Editing a nanobody against the inhibitor I9 domain of subtilisin-like protease 10

Target, the inhibitor I9 domain of Arthroderma otae subtilisin-like protease 10: SYIVVLKNDISSDDFKSHVAWATGVHNANVAKRDVPLAGMQRTFEMDIFKGYSGAFDRATLDDLLKNEQVDYIEPDRM

Starting nanobody, numbered sequentially along the chain: QVQLVESGGGLVQPGGSLRLSCAASGFTLSSYVMYWVRQAPGKGPEWLSHMYYDGGRIKYTDSVKGRFTISRDNAKNTLYLQMNSLKPDDTAVYYCVALELSYDVRAYWGQGTQVTVSS

Here is the predicted structure of the unmutated complex.
């Protein structure tokens, strides 16, 4: 799994739009490939942190990284 | 258990400097994304700066960029915020926050330290 970290200054409306876009990116990539990944699993909208976690394939991760609202993508830490 | 204790706050004149410390116990600082956050009376928390695991990927909010510097000392397990050119608008309670980047993202907050910038 991965944690997608968004820029600290993203608005709540832009965060919601980003999440919808990211879900669509995953769904399109899964439809093209026979990859059984769940995609987006949790969203986080906290005072100091906005982001989401999920099981994404490499194509999706590459697409997410190109979006200027994304700060970092980190592997899920334990 | 994760514990964070801030210190170094106080009363300072405009243009002055303070260095805040955040002593961590129950965990190693380099395992978390570390934040400085402040909260002025009647306002929500304002993100100021963060630092990632290796002490890199440091970022600042525009209002403090060039005046505040985040750093850490791994041997002392302590995070710092050097605050220069302080302004009355910097008056707030300052918090150290440890963010656990995992499937279930969690934030652990210190108790805060008061900074007052006034003549």
């Amino acid at each position: 799994s991965y944690i997608v970290v968004l820029k600290n200054d993203i608005s709540s409306d832009d965060f919601k739009s980003h999440v919808a876009w990211a879900t669509g990116v995953h769904n399109a990539n899964v439809a093209k490939r026979d990859v059984p990944l769940a995609g987006m699993q949790r969203t986080f909208e906290m005072d100091i942190f906005k982001g989401y976690s999920g099981a994404f394939d490499r194509a999706t991760l590459d697409d997410l990284l190109k979006n200027e609202q994304v700060d970092y993508i980190e592997p899920d830490r334990m | 258990q994760v514990q964070l204790v801030e210190s170094g706050g106080g009363l300072v004149q405009p243009g002055g400097s303070l260095r805040l410390s955040c002593a961590a116990s129950g965990f190693t600082l380099s395992s978390y994304v570390m934040y400085w956050v402040r909260q002025a009376p009647g306002k929500g928390p304002e993100w100021l700066s963060h630092m990632y695991y290796d002490g890199g990927r440091i970022k600042y909010t525009d209002s403090v960029k060039g005046r505040f510097t985040i750093s850490r000392d791994n041997a002392k397990n302590t995070l710092y915020l050097q605050m220069n050119s302080l302004k009355p608008d910097d008056t707030a309670v300052y918090y150290c926050v440890a963010l656990e980047l995992s499937y279930d993202v969690r934030a652990y907050w210190g108790q805060g330290t008061q900074v007052t910038v006034s003549s």

All structures and effects on binding described here are computed by a model, not measured.

The first variant, Y35L/L101N, has far lower predicted affinity than the starting design. The binder's Y35, in CDR1, rests against target I48, while its L101, in CDR3, lies among target I3, V5, F49 and E74. The model cannot place the variant reliably. Polar asparagine probably suits that mostly hydrophobic patch poorly, though losing the tyrosine ring may matter too.

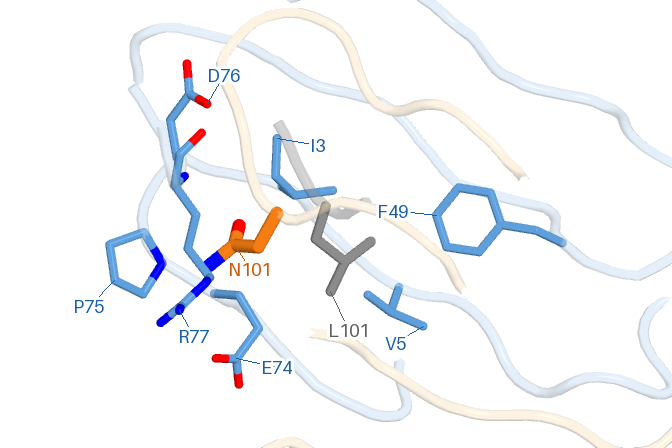
L101N, overlaid on the earlier pose near target I3, V5, F49 and E74, with the old side chain gray, the new one orange and target residues blue. These views use one predicted model apiece and draw its polar contacts as dashes; the discussion ignores those that don't recur across predictions.

Y35M/Y53D/Y103Q is far less likely to bind than the start, by the model. It removes three binder tyrosines: Y35 beside target I48, Y53 of CDR2 against target R77, and Y103 of CDR3 against target R42. No dependable binding mode emerges. Aromatic rings offer broad surfaces for arginines to lie on, but the loss cannot be assigned to any one ring.

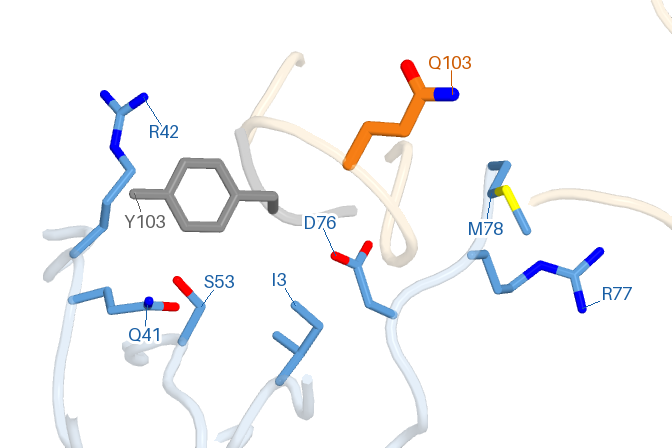
Y103Q, superimposed on the earlier pose, with target R42, D76 and R77.

With Y53P/A107L, the design underperforms the start in silico. Proline gives up the contact with target R77, while the CDR3 leucine reaches target M46 and I48, where alanine only grazed M46. Elsewhere, binder Y52, L101 and W109 lose contact with target E74, F49 and I48, respectively. A local hydrophobic gain can evidently come with a poorer overall fit.

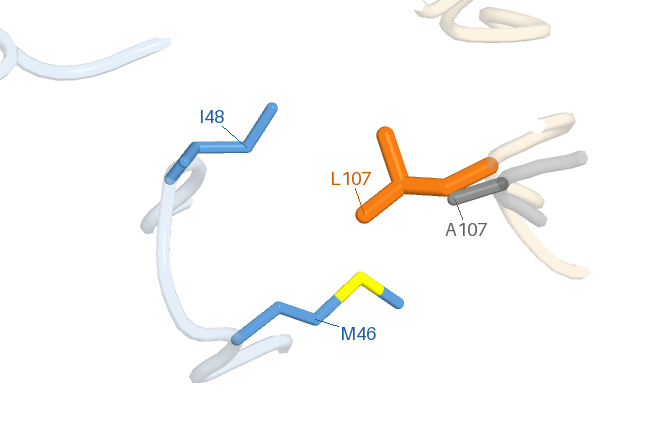
A107L beside target M46 and I48.

Y52L/S102T is superior to the start by the score and becomes the best design so far. In CDR2, leucine keeps the tyrosine's contacts with target Y72 and E74. In CDR3, threonine meets target M78, whereas serine only brushed target I3, D76 and R77.

The surrounding interface also shifts. Binder Y35 moves from target I48 to F49 and hydrogen-bonds to target Y72, which binder V33 now touches. Binder P45 and R57 lose contact with target D47 and Y72, respectively. The smaller leucine may let CDR1 settle closer to the target's aromatic residues, although the two edits are not tested apart.

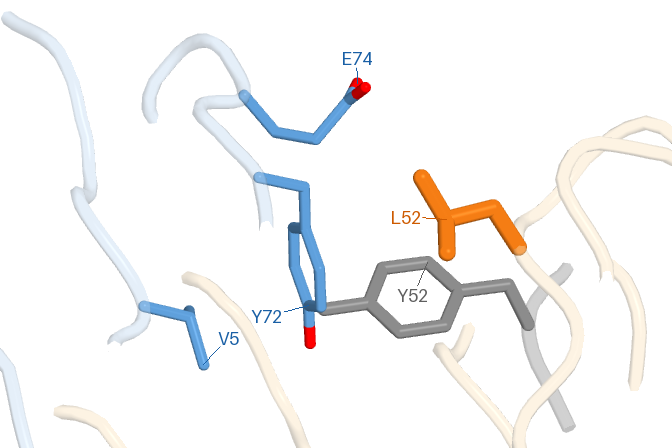
Y52L with target V5, Y72 and E74.

Added to this design, Y53F/V97S makes a much poorer predicted binder, with no trustworthy placement. Binder Y53 had been lying against target E74 and R77, and binder V97, at the base of CDR3, against target F49. Phenylalanine keeps the ring, so a plausible cause is the small, polar serine replacing a hydrophobic neighbor of F49. The missing tyrosine hydroxyl could also contribute.

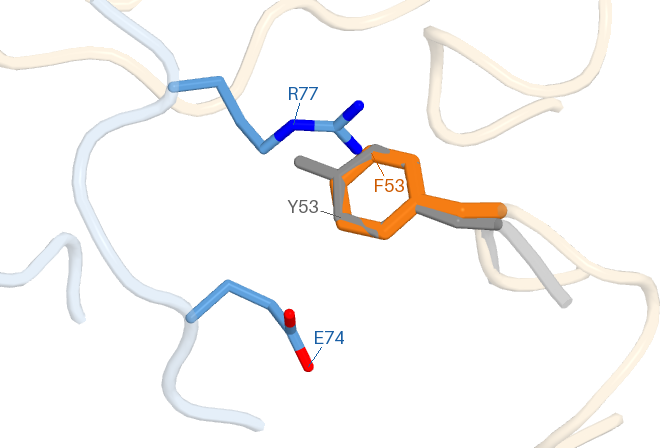
Y53F, overlaid on the earlier pose, near target E74 and R77.

Predicted affinity falls steeply with Y35W/L99P, and the model settles on no clear complex. Binder Y35 and L99, the latter in CDR3, both contact target F49 in the best design so far. Tryptophan is bulkier and lacks the hydroxyl suited to bonding with target Y72, while proline shortens the side chain and constrains the loop.

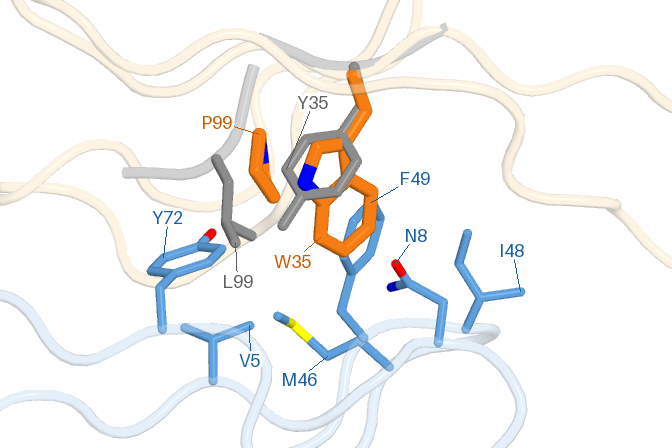
Y35W/L99P, placed on the earlier pose, with target V5, I48, F49 and Y72.

Y35F/L99T, a milder pair at the same positions, is also far inferior by the score, and its placement is uncertain. Phenylalanine could still cover target F49 but cannot hydrogen-bond to target Y72. Threonine is shorter and more polar than leucine. Either difference may be enough to unsettle this part of the interface.

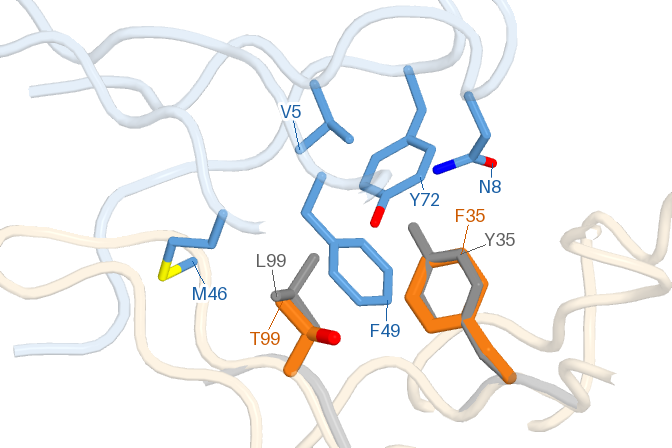
Y35F/L99T, superimposed on the earlier pose, near target F49 and Y72.

The variant V33R/L99V/T102V underperforms the best design so far by a wide margin. The original binder residues touch target Y72, F49 and M78, respectively, and the new ones cannot be located with confidence. A long, charged arginine may not fit where CDR1's valine sat, and valine at 99 may fall short of F49.

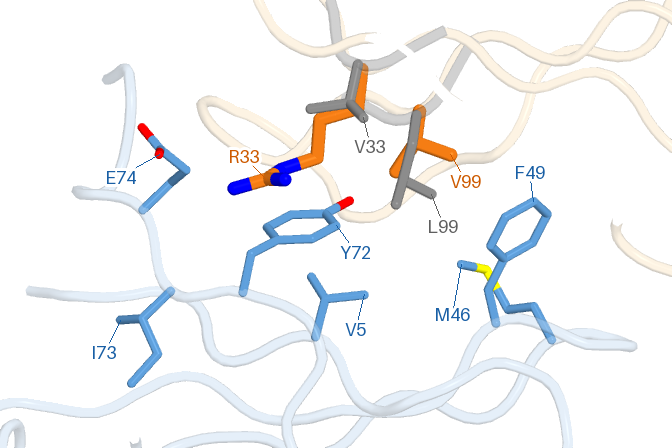
V33R/L99V, overlaid on the earlier pose, with target F49, Y72 and E74.

H50N/L99I is less likely to bind, by the model. In CDR2, H50 hydrogen-bonds to target D71 and leans on target Y72, but asparagine only skims them. Isoleucine still contacts target F49. Binder Y35 and V97 leave F49 as L101 reaches it, V33 leaves target Y72, and Y35 and P45 return to target I48 and D47. This partial return to the starting arrangement may reflect a lost histidine anchor or isoleucine's different branching.

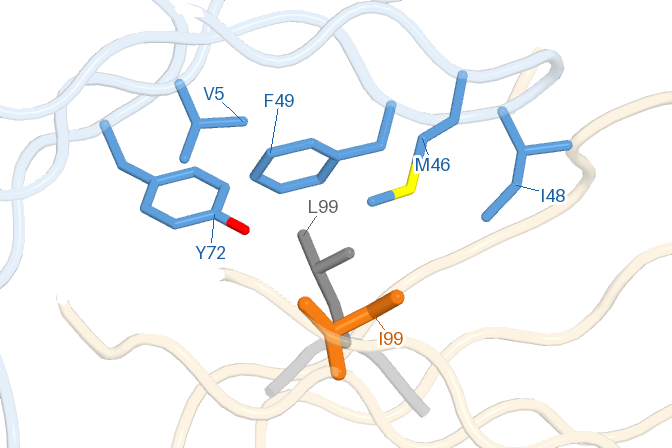
L99I among target V5, M46, I48, F49 and Y72.

S31E/Y103F leaves predicted affinity about the same and is not kept. In CDR1, serine only brushed target R77, and glutamate forms no lasting contact despite the complementary charge. Phenylalanine preserves both the contact with target R42 and the backbone hydrogen bond to target D76, suggesting that the hydroxyl at binder position 103 is dispensable.

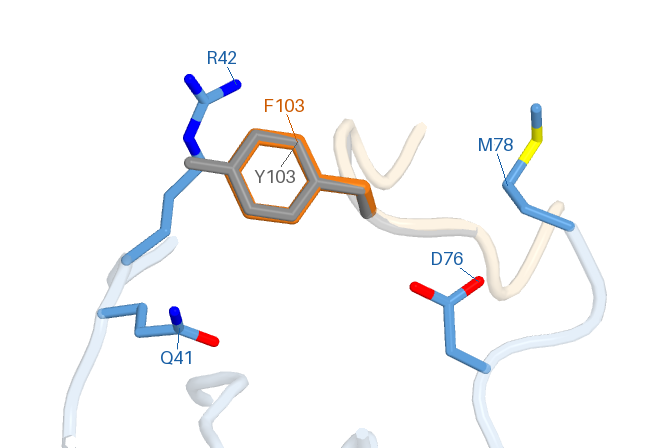
Y103F with target R42, D76 and M78.

L101I/Y103D gives a far poorer predicted binder, without a reliable binding mode. Binder L101 had contacted target I3 and E74 and made a backbone-to-backbone hydrogen bond with target R77. Isoleucine branches nearer the backbone and might disturb that pairing. Aspartate removes the ring against target R42 and could bring negative charge close to target D76.

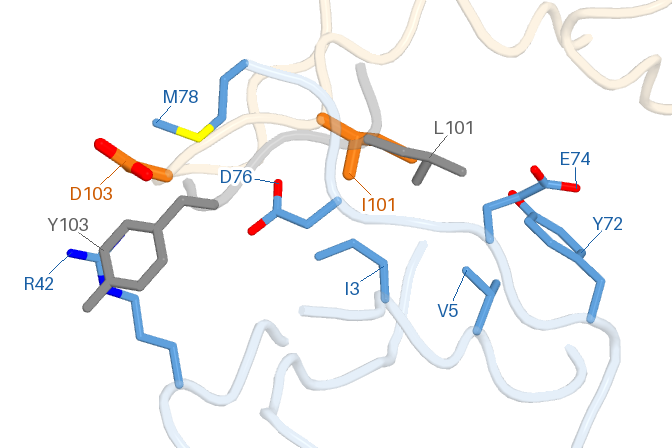
L101I/Y103D near target I3, R42, E74 and D76.

S31T/Y53Q/G56N outperforms the best design so far in silico and takes its place. Neither T31 in CDR1 nor N56 in CDR2 holds a persistent target contact. Glutamine at 53 only grazes target E74, whereas tyrosine lay against both E74 and R77. The contacts do not explain the gain, but they indicate that position 53 can do without a ring.

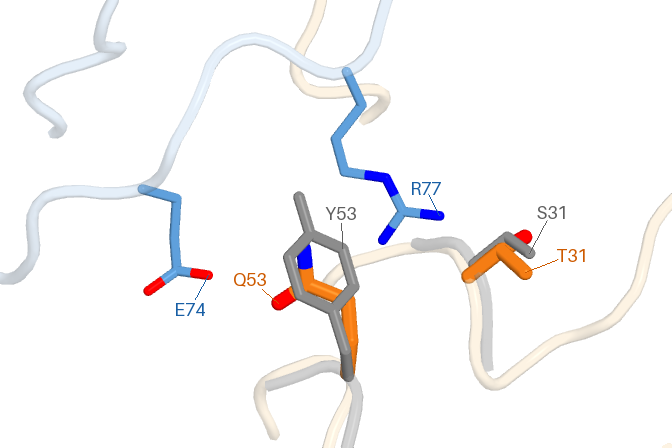
Y53Q and S31T with target E74 and R77.

From this new base, L52Y/Q53Y/T102S is far inferior by the score. It restores three starting residues. Binder Y52 touches target Y72 and E74 just as leucine did, Y53 regains target R77, and position 102 is marginal with either side chain. Binder Y35 returns from target F49 to I48 and loses its hydrogen bond to target Y72, while V33 also leaves Y72. Binder P45 and R57 recover their starting contacts. This reversal supports the idea that the arrangement around F49 and Y72 matters more than the contacts regained.

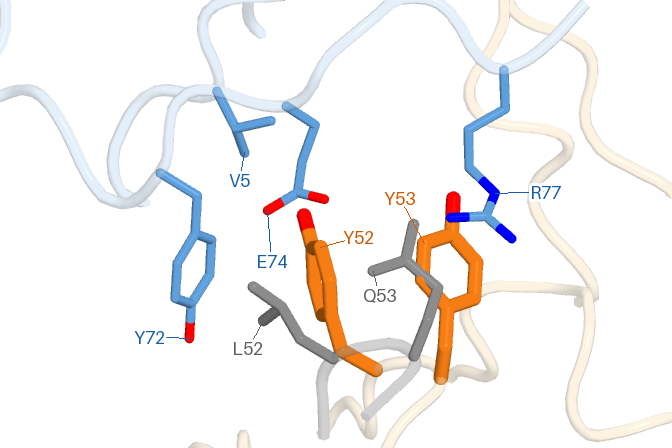
L52Y/Q53Y beside target Y72, E74 and R77.

By the model, Y35H/Y103D/V105F is much less likely to bind. Histidine keeps contact with target F49 but loses the bond to target Y72. In CDR3, phenylalanine at 105 adds F49 to valine's contacts with target F44 and M46. Aspartate hydrogen-bonds to target S53 and, through its backbone, to target R42 and D76, but its charge sits near that of D76. Binder H50 also releases target D71. Repulsion and lost anchors plausibly outweigh the additions.

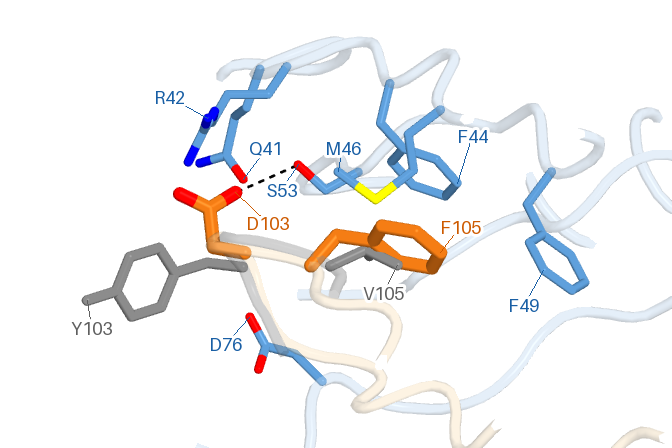
Y103D/V105F with target R42, F44, M46, F49, S53 and D76.

Predicted affinity is lower for L99F/L101F/Y103L. Binder F99 extends beyond target F49 to M46 and I48, and F101 adds target F49 and Y72 while keeping its backbone bond to R77. Binder L103 retains the bond to target D76 but trades R42 for M78. Meanwhile, binder Y35 leaves F49 and binder R57 loses its salt bridge with target E74. The larger rings may displace useful neighbors, despite new contacts elsewhere.

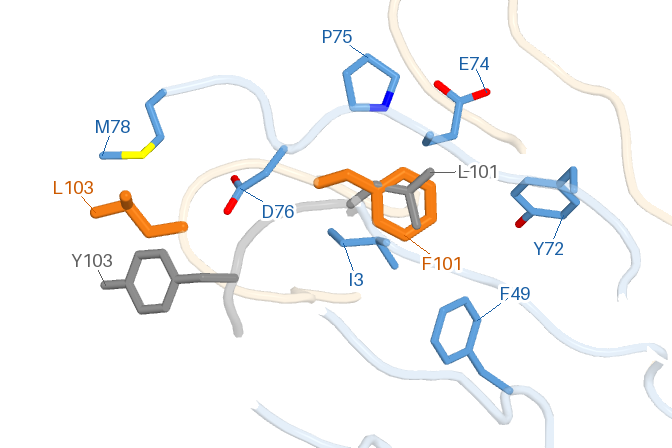
L101F/Y103L among target I3, F49, Y72, E74, D76 and M78.

Y35D/L52W/Y103K underperforms heavily in silico and yields no convincing complex. Aspartate replaces the ring against target F49 with a charge, tryptophan adds bulk where leucine met target Y72 and E74, and lysine puts a positive charge where tyrosine lay against target R42. Each is a plausible liability.

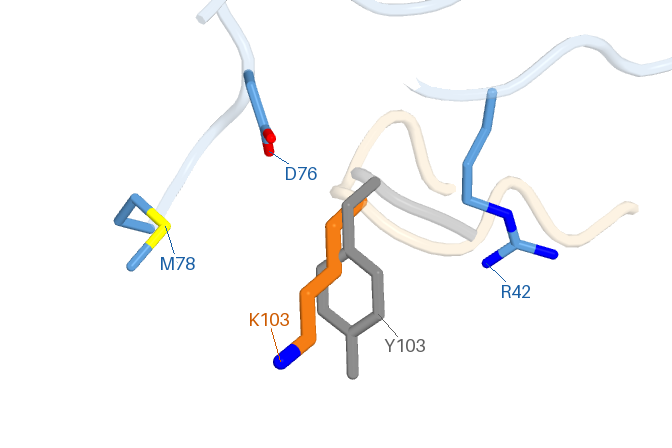
Y103K near target R42, D76 and M78.

L29I/S30T is about level with the best design so far by the score and is not carried forward. These conservative CDR1 edits make no sustained target contact before or after, which fits the unchanged outcome.

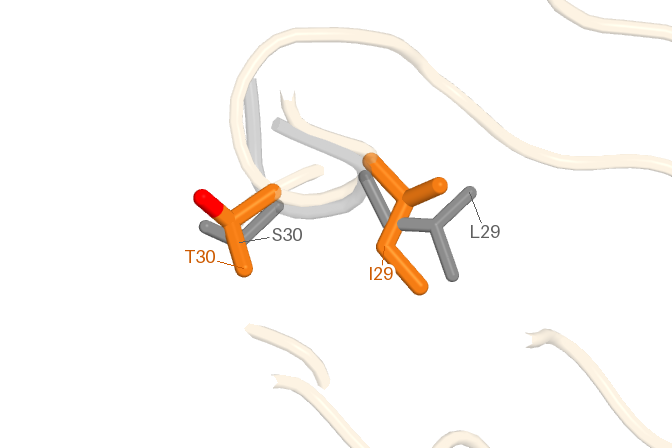
L29I/S30T, with no target residue close enough to be drawn.

The best design overall carries S31T/Y52L/Y53Q/G56N/S102T. It is a far better predicted binder than the start, although the model is only moderately confident of its interface.

Final sequence: QVQLVESGGGLVQPGGSLRLSCAASGFTLSTYVMYWVRQAPGKGPEWLSHMLQDGNRIKYTDSVKGRFTISRDNAKNTLYLQMNSLKPDDTAVYYCVALELTYDVRAYWGQGTQVTVSS

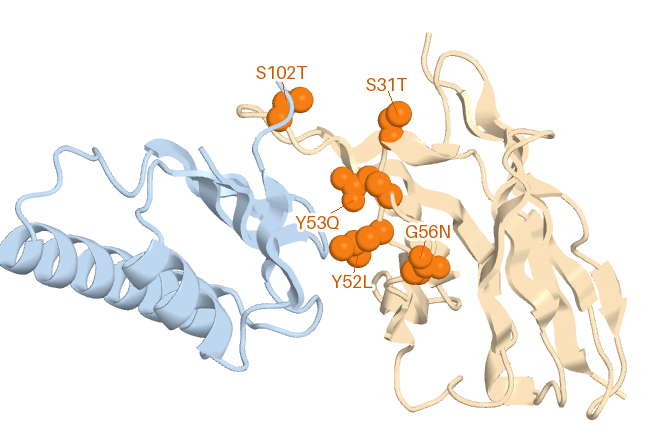
The final complex, with the target pale blue, the binder pale orange and side chains that differ from the start as orange spheres.

The predictions favor a binder that surrounds target F49 with hydrophobic side chains and engages target Y72 alongside it. Binder Y35 links the two through its ring and hydroxyl, supported by V97, L99, A107 and W109 at F49 and by V33, H50 and L52 at Y72. Leucine is the preferred choice at 99 and at 101, which meets target I3 and E74, while V105 covers target F44 and M46. Every variant replacing Y35, L99 or L101 fares worse, though always with other edits present.

Around this patch, the modelled interface pairs binder H50 and K59 with target D71 and binder R57 with target E74. It favors an aromatic ring, tyrosine or phenylalanine, at binder position 103 against target R42, and backbone hydrogen bonds from 101 and 103 to target R77 and D76. The predictions argue against charges at binder positions 35 and 103, small polar side chains at 97, 99 and 101, large rings at 52, and added bulk that gains contacts at the expense of these anchors.